# Fitting an antibody to a DUF982 protein

The target was a DUF982 domain-containing protein from the Rhizobium/Agrobacterium group: MTDEKPWKRPLTIAIGSVKYVVKSARDAAWLLADKWPVLTGDAFVRALKACAAVMEGKRGGGHARQALIAAARDANLQIEG

The starting binder was an antibody Fv: VH: QVQLVQSGAEVKKPGSSVKVSCKASGGIFGIRVASWVRQAPGQGLEWMGWIIPVLGKTNYAQKFQGRVIITADESSNTAYMELNSLKSEDTAVYYCAKLSVRYDPETGDLQYQGLAIWGQGTMVTVSS VL: DIVLTQTPLSLPVSLGDQASISCRSSQSLLDSDGNNYLHWYLQKPGQSPKLLIYKASNRDSGVPDRFSGSGSGTDFTLKISRVEAEDLGVYFCSQHDFMGPITFGAGTKLELK

Predicted complex (target, then binder):
Amino acid sequence: MTDEKPWKRPLTIAIGSVKYVVKSARDAAWLLADKWPVLTGDAFVRALKACAAVMEGKRGGGHARQALIAAARDANLQIEG
Amino acid sequence: QVQLVQSGAEVKKPGSSVKVSCKASGGIFGIRVASWVRQAPGQGLEWMGWIIPVLGKTNYAQKFQGRVIITADESSNTAYMELNSLKSEDTAVYYCAKLSVRYDPETGDLQYQGLAIWGQGTMVTVSS
Amino acid sequence: DIVLTQTPLSLPVSLGDQASISCRSSQSLLDSDGNNYLHWYLQKPGQSPKLLIYKASNRDSGVPDRFSGSGSGTDFTLKISRVEAEDLGVYFCSQHDFMGPITFGAGTKLELK
Repeated sequence: MTDEKPWKRPLTIAIGSVKYVVKSARDAAWLLADKWPVLTGDAFVRALKACAAVMEGKRGGGHARQALIAAARDANLQIEG
Repeated sequence: QVQLVQSGAEVKKPGSSVKVSCKASGGIFGIRVASWVRQAPGQGLEWMGWIIPVLGKTNYAQKFQGRVIITADESSNTAYMELNSLKSEDTAVYYCAKLSVRYDPETGDLQYQGLAIWGQGTMVTVSS
Repeated sequence: DIVLTQTPLSLPVSLGDQASISCRSSQSLLDSDGNNYLHWYLQKPGQSPKLLIYKASNRDSGVPDRFSGSGSGTDFTLKISRVEAEDLGVYFCSQHDFMGPITFGAGTKLELK
């Protein structure tokens, strides 16, 4: 099992009036699970799977970061980072 | 604000099964991760399992592995817990509960908040 | 499996007393992100459990500041600086982080002497 490290370049994702700072696959998983504006769609599902894979040590943290960017774009959310 | 409303109390015979429902309402945060926790009369809290419906991913407490089935219907925003081969020691109040995430308003950092939202509980009585 | 041991199991108090409840974990709850994934719940008679403290020391919305959580690693404490009647009930510590199993302590009943 690989320890998850904070991302070198955090993402900031605007959902409603709140800007969330996402620093890891764990942060991303929590954001997707609790705050995400959509509950379906390929990009959303792939992002959750990517986060789970990183947290299980199967993939590097960049995998989850890229999948989260795709999910945010698909949901028409503003992202920075 | 999300609310969790559970199905009504049930009386069951040993050897039968029970299926308890938990419907989420209020806003866009429906059931995404649902946990089930039970409490026998006068006893503590006992985690049974959780589900991530969009992934079809479940995690069951070892004690209930093989007897519990947790499912979800995303179209109705409802999670279900089925417990099979009931025994008298399964008499308990069964709760569903939802994970929540909070943000720090100064930094925007995500903070895991645990099981912040609980259903009202469903009494299941198993007796001959 | 992670085991949480609460002490005491029963804590008789008078209103206005300070109360202290301990939770000890069989394994460190300090994650690599620097957080302790230990939470406190209060269950009042006839009610569902309610989140009180998350991640060792953070009060949930609406929780009075007389409640404070502290500790790290394996040893955690919940303190109530001045017990009020509405604080009576059973306190549970719990460990969980999202993807893992969830464990509860056996509970501490805060009750009047």

The site spanned a strand around Tyr20, a helix carrying Arg26, Trp30 and Asp34, and a helical stretch from Phe44 to Glu56. Binder residues are marked HC (heavy chain) or LC (light chain) and numbered sequentially along each chain; unmarked residues belong to the target. All structures and binding effects here were computed, and none were measured.

## Round 1: HC 55, 103 and 110

The changes were HC Leu55→Ile, HC Tyr103→Phe and HC Leu110→Lys. HC Leu55 had rested against Leu48 and Lys49, HC Tyr103 against Val18 and Tyr20, and HC Leu110 against Tyr20, Asp27 and Leu31.

Predicted affinity was lower, so the starting antibody remained the working design. The variant could not be placed reliably. Burying lysine beside Tyr20 and Leu31 may have been costly, though that change was not isolated.

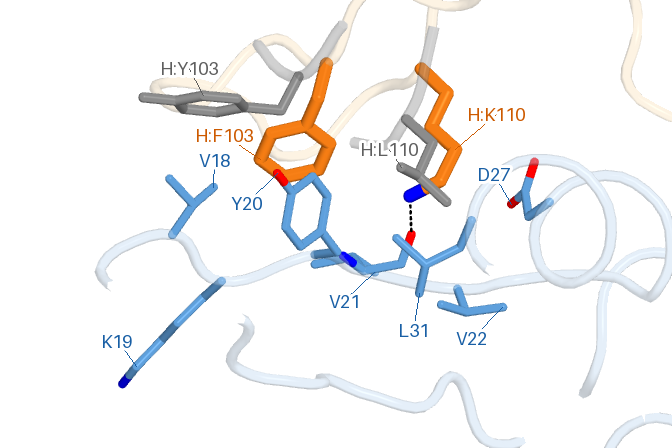
HC Tyr103→Phe and HC Leu110→Lys near Val18, Tyr20 and Leu31, with old side chains gray, new ones orange and target residues blue. Only one of the repeated predictions is pictured each time, with dashes for its possible hydrogen bonds; the discussion ignores those that don't recur across predictions.

## Round 2: HC 100 and LC 33

HC Ser100→Leu replaced a hydrogen-bond partner of Asp34, and LC Asp33→Thr replaced an acid that only grazed Arg26.

Predicted affinity was higher, and both were kept. LC Thr33 settled against Pro6, while HC Leu100 lost the hydrogen bond and merely brushed Trp30. Threonine's methyl group plausibly suited the proline ring, but either change could have been responsible.

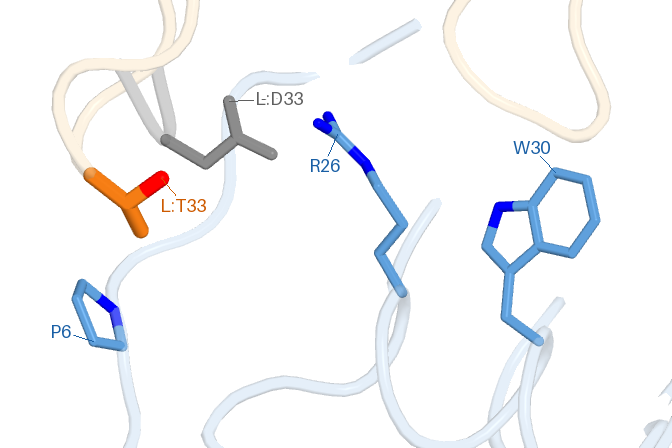
LC Asp33→Thr with Pro6, Arg26 and Trp30.

## Round 3: HC 100, 103 and 110

HC Leu100→Ser restored the serine near Trp30. Alongside it, HC Tyr103→Ser removed the ring lying on Val18 and Tyr20, and HC Leu110→Ile reshaped the contact with Tyr20, Asp27 and Leu31.

The trio gave far higher predicted affinity and entered the working design. HC Ser103 hydrogen-bonded to the Lys19 backbone while still touching Tyr20, HC Ile110 kept the leucine's partners, and HC Ser100 made only light contact. The long HC CDR3 loop may have fitted the target's strand more closely.

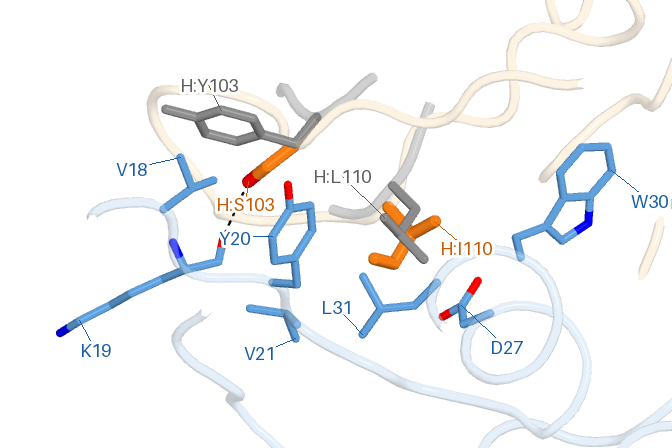
HC Leu110→Ile and HC Tyr103→Ser with Lys19, Tyr20, Asp27 and Leu31.

## Round 4: HC 52

HC Ile52→Val shortened a side chain that just reached Leu48.

Predicted affinity was essentially unchanged, and isoleucine stayed. Valine made no lasting target contact, suggesting that the original touch had contributed little.

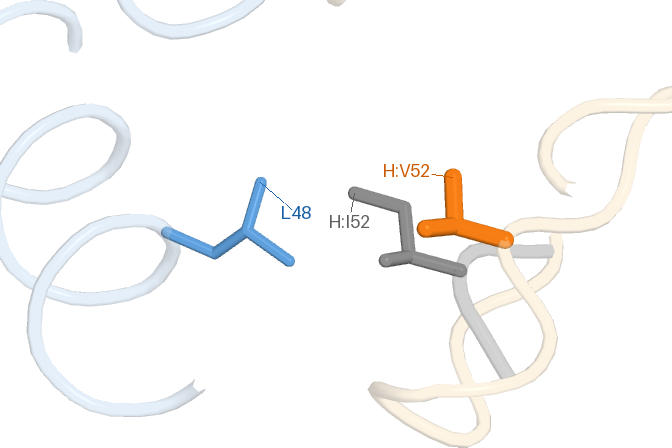
HC Ile52→Val with Leu48.

## Round 5: HC 29, 103 and 109

HC Phe29→Tyr added a hydroxyl to the ring on Trp36 and Pro37. HC Ser103→Gly removed the side chain bonded to the Lys19 backbone, and HC Asp109→Gly removed the salt-bridge partner of Lys23.

With predicted affinity lower, all were dropped. HC Tyr29 additionally reached Lys35, but the glycines only skimmed Tyr20 and Val21. Lost polar bonds and a floppier loop were likely costs.

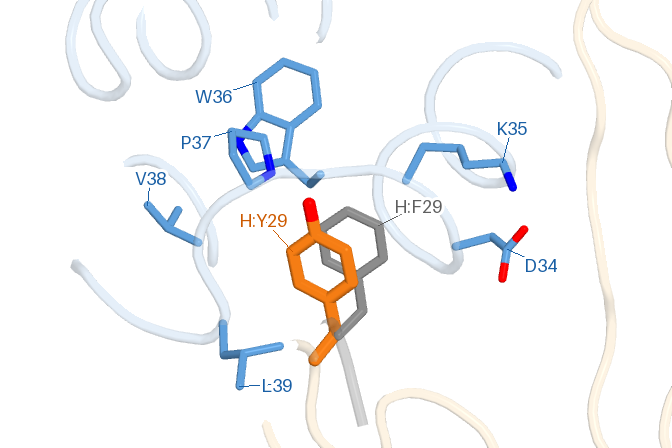
HC Phe29→Tyr with Lys35, Trp36 and Pro37.

## Round 6: HC 54, 100 and 108

HC Val54→Ile enlarged a residue touching Phe44, and HC Ser100→Phe one lying close to Trp30 and Asp34. HC Gly108→Val added a side chain where the backbone paired with Val21.

Predicted affinity was far lower, and none were kept. Yet HC Ile54 gained Val45, and HC Val108 kept the backbone bond while touching Lys19 and Val21. HC Phe100 hardly engaged the target. These contacts did not explain so large a drop.

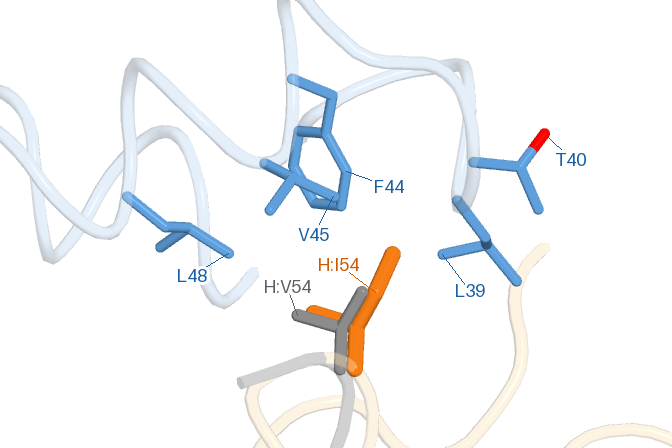
HC Val54→Ile with Phe44, Val45 and Leu48.

## Round 7: HC 99

HC Leu99→Phe put an aromatic ring where leucine had met Trp30, Ala33 and Asp34.

This single change gave higher predicted affinity and was carried forward. The ring kept the same partners, HC Ser100 regained its hydrogen bond to Asp34, and HC Val54 reached Val45 and Leu48. Phenylalanine probably filled the space beside the helix better and helped seat its neighbors.

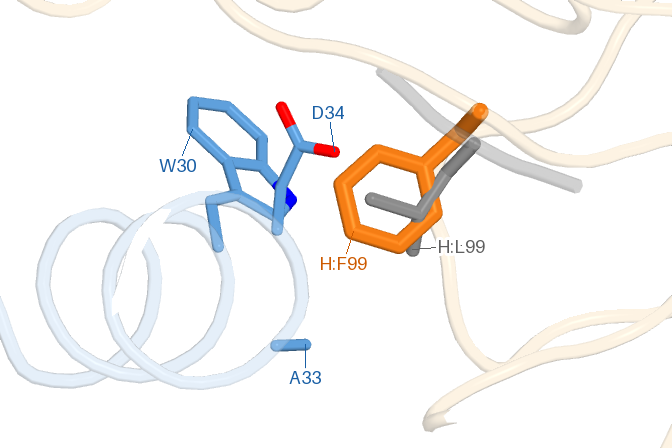
HC Leu99→Phe with Trp30, Ala33 and Asp34.

## Round 8: HC 109, LC 31 and LC 37

HC Asp109→Glu lengthened the acid paired with Lys23. LC Asp31→Val removed an acid that bridged to Arg26 but sat near Asp3, and LC Tyr37→Met replaced a residue that bonded to Arg26 and leaned on Trp30.

Predicted affinity came out lower, and the working design stood. HC Glu109 preserved its salt bridge, but both LC positions lost hold of Arg26, which probably outweighed any relief from repulsion by Asp3.

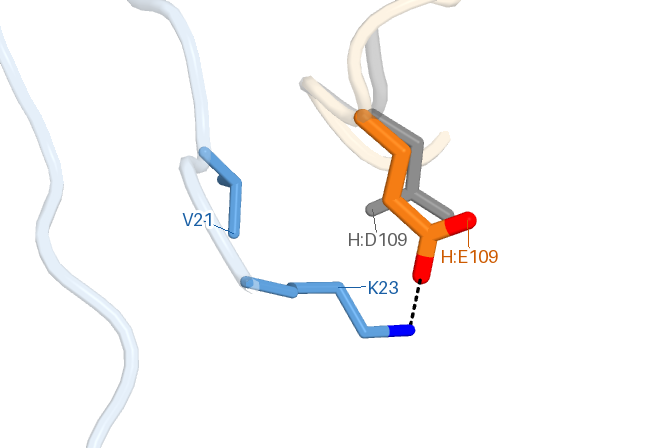
HC Asp109→Glu with Val21 and Lys23.

## Round 9: HC 112 and LC 100

HC Tyr112→Asn shrank a residue resting on Trp30, while LC Gly100→Ala added a methyl group at a glancing contact with Met1.

Predicted affinity stayed about level, and neither was adopted. Both positions kept their partners. Elsewhere, LC gains at Arg26, Trp30 and Glu56 may have balanced HC losses at Val21, Val22 and Asp34.

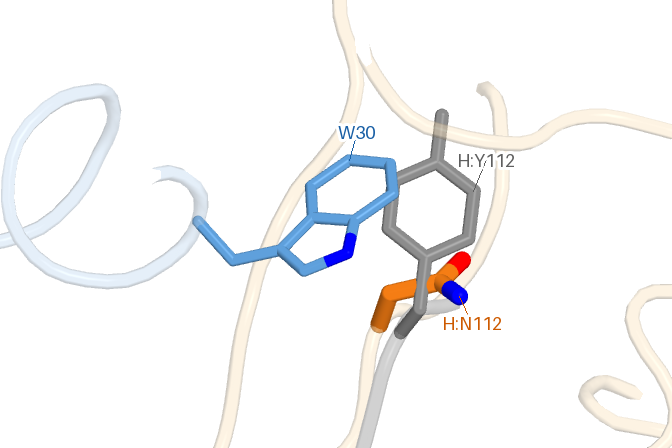
HC Tyr112→Asn with Trp30.

## Round 10: HC 101

HC Val101→His altered a residue nestled against Trp30, Asp34 and Lys35, its backbone hydrogen-bonded to the latter two.

The result was far lower predicted affinity, so valine stayed. Histidine reached Leu31 and made new hydrogen bonds to Asp34 and the Trp30 backbone, but the bond to Lys35 disappeared, as did some packing by HC Val54 and HC Phe99. A polar ring seemingly fitted this spot only by disturbing its surroundings.

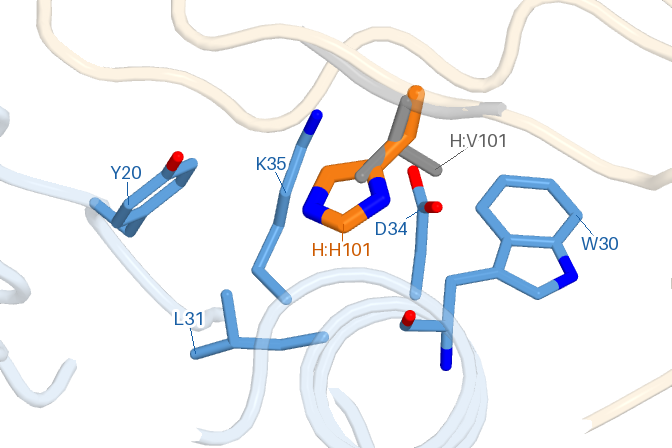
HC Val101→His with Trp30, Leu31, Asp34 and Lys35.

## Round 11: HC 52 and 109

HC Ile52→Tyr enlarged the residue grazing Leu48, and HC Asp109→Glu again extended the partner of Lys23.

Predicted affinity was lower, and both were discarded. The salt bridge survived, but tyrosine found no stable partner, HC Phe99 left Trp30, and LC Met99 left Met55. Either the bulky ring or the longer acid could have shifted the fit.

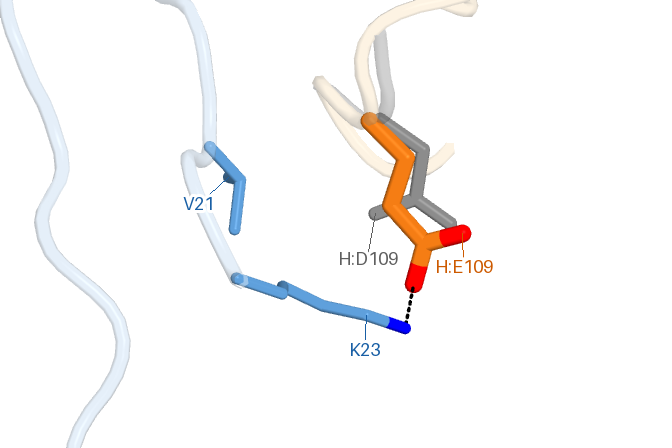
HC Asp109→Glu beside Val21 and Lys23.

## Round 12: LC 97

LC Asp97→Tyr replaced an acid in faint contact with Met1 and Trp30.

Little happened to predicted affinity, and aspartate remained. Tyrosine lay against Met1 and Arg26 and hydrogen-bonded to the arginine, perhaps only compensating for the loss of negative charge nearby.

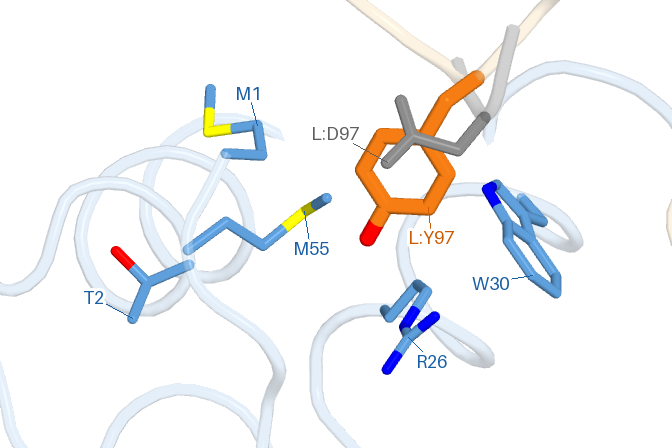
LC Asp97→Tyr with Met1, Arg26 and Trp30.

## Round 13: HC 109, HC 110 and LC 32

HC Asp109→Leu removed the acid facing Lys23, and LC Ser32→His replaced a hydrogen-bond partner of Asp3. HC Ile110→Lys changed a residue enclosed by Tyr20, Val21, Val22, Asp27, Trp30 and Leu31.

Predicted affinity was far lower, and the set was rejected. As in round 1, which also put lysine at HC 110, no dependable binding arrangement emerged. That pointed to a mostly nonpolar patch intolerant of lysine, although other changes accompanied it both times.

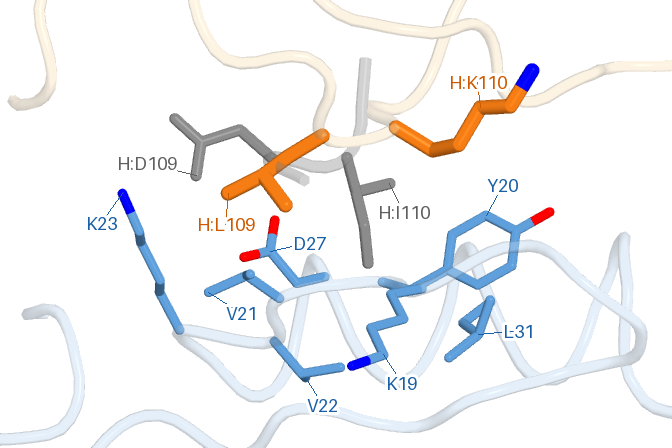
HC Ile110→Lys and HC Asp109→Leu laid onto the earlier design's pose, with Tyr20, Lys23, Asp27 and Leu31.

## Round 14: HC 33 and LC 98

HC Val33→Ser altered a marginal contact with Ala33 of the target. LC Phe98→Lys replaced a ring lying across Ala29, Trp30, Ala33 and Met55.

The pair had lower predicted affinity and was set aside. HC Ser33 held no steady contact, while LC Lys98 formed a salt bridge with Asp3 but approached the positive Arg26. The bridge probably could not repay that repulsion and the lost packing.

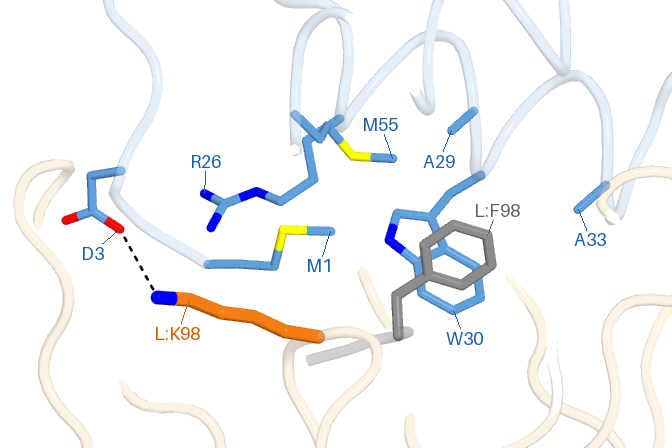
LC Phe98→Lys with Asp3, Arg26, Trp30 and Met55.

## Round 15: HC 32, HC 108 and LC 32

HC Arg32→His replaced a side chain bonded to the Leu32 and Trp36 backbones. HC Gly108→His changed the backbone partner of Val21, and LC Ser32→Leu removed a hydroxyl bonded to Asp3.

Predicted affinity was much the same, and the working design was retained. HC His32 lost the arginine's bonds but still touched Ala33. HC His108 and LC Leu32 kept their backbone bonds and added packing on Lys19 and on Asp3 and Lys5, respectively, possibly offsetting the loss.

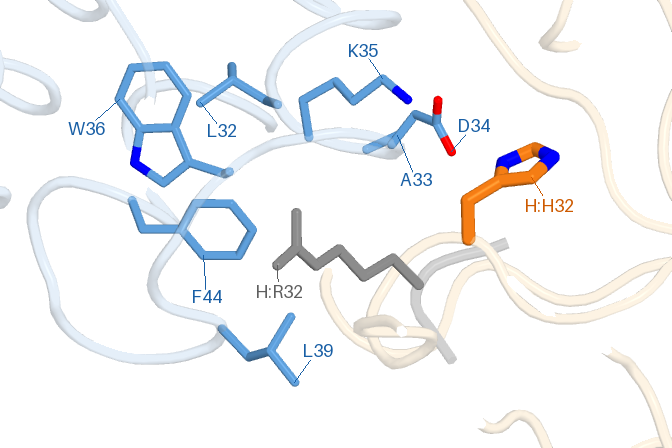
HC Arg32→His with the target's Leu32, Ala33 and Trp36.

## Round 16: LC 32 and 99

LC Ser32→Lys revisited the partner of Asp3, and LC Met99→Trp enlarged a residue touching Met1 and Met55.

Predicted affinity held roughly steady, and neither was kept. LC Lys32 retained the backbone bond to Asp3, while LC Trp99 met Ala52 and Met55. With LC Phe98 losing Met55, packing seemed mainly to have been redistributed.

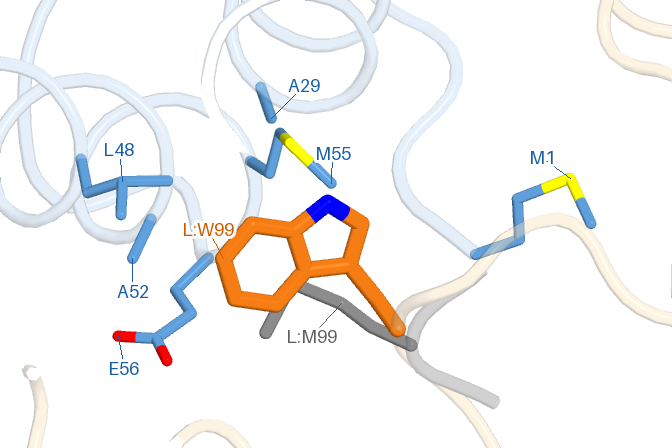
LC Met99→Trp with Met1, Ala52 and Met55.

## Round 17: HC 57, HC 101 and LC 37

HC Lys57→Arg swapped the base paired with Glu56, and HC Val101→Ile extended the residue against Trp30, Asp34 and Lys35. LC Tyr37→Leu replaced the tyrosine contacting Arg26 and Trp30.

Predicted affinity was higher, and all three joined the working design. HC Arg57 kept the salt bridge, LC Leu37 rested on Arg26, and HC Tyr112 gained hydrogen bonds to Asp27. HC Ile101 reached Leu31 as histidine had, but stayed nonpolar and preserved the backbone bond to Lys35. That may have helped, though its share was not separable.

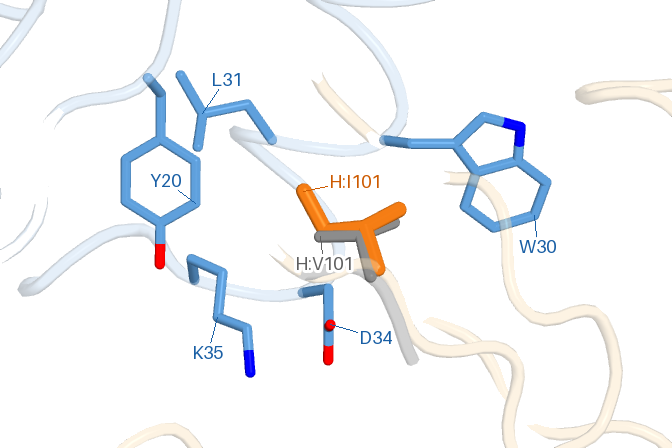
HC Val101→Ile with Trp30, Leu31, Asp34 and Lys35.

## Round 18: HC 107

HC Thr107→Tyr enlarged a residue that scarcely reached Val21.

Predicted affinity was lower, so threonine stayed. Tyrosine made no closer contact. Farther away, HC Phe99 and HC Ser100 regained contacts with Asp34, while LC Asp31 and LC Leu37 lost Arg26. That loss may have mattered, but nothing local explained it.

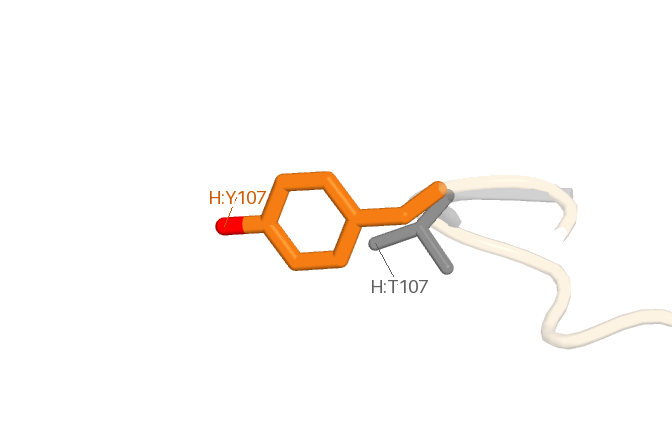
HC Thr107→Tyr, with no target residue close enough to be drawn.

## The resulting design

The best design overall came from round 17: VH: QVQLVQSGAEVKKPGSSVKVSCKASGGIFGIRVASWVRQAPGQGLEWMGWIIPVLGRTNYAQKFQGRVIITADESSNTAYMELNSLKSEDTAVYYCAKFSIRSDPETGDIQYQGLAIWGQGTMVTVSS VL: DIVLTQTPLSLPVSLGDQASISCRSSQSLLDSTGNNLLHWYLQKPGQSPKLLIYKASNRDSGVPDRFSGSGSGTDFTLKISRVEAEDLGVYFCSQHDFMGPITFGAGTKLELK

It carried HC Lys57→Arg, HC Leu99→Phe, HC Val101→Ile, HC Tyr103→Ser, HC Leu110→Ile, LC Asp33→Thr and LC Tyr37→Leu. Its predicted affinity was far higher than the starting antibody's, and its interface was modelled with confidence.

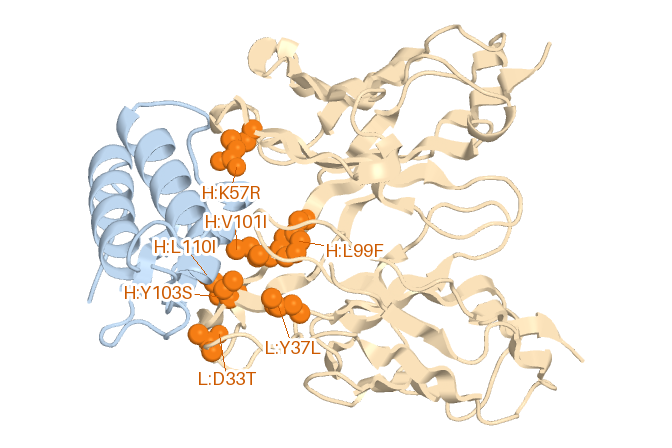
The whole final complex, with the target pale blue, the binder pale orange and side chains that differ from the start as orange spheres.

## What this target wants

The predictions favored an HC CDR3 loop gripping both the strand and the Trp30 helix. That meant phenylalanine at HC 99 and branched nonpolar residues at HC 101 and HC 110, both isoleucine in the best design. Along the strand, the favored combination was serine at HC 103 for the Lys19 backbone, a backbone bond from HC 108 to Val21, and aspartate at HC 109 for Lys23.

Around this core, the best-predicted design matched charges: an acid at LC 31 for Arg26, and bases at HC 57 and HC 98 for Glu56 and Asp34. Nonpolar residues at HC 54, HC 55, LC 98 and LC 99 covered the stretch from Phe44 to Met55.

The predictions argued against histidine at HC 101. Less directly, since those changes came in groups, they disfavored lysine at HC 110 or LC 98 and stripping Lys23 or Arg26 of their partners. Extra contacts alone were a poor guide: larger side chains often touched more of the target without raising predicted affinity.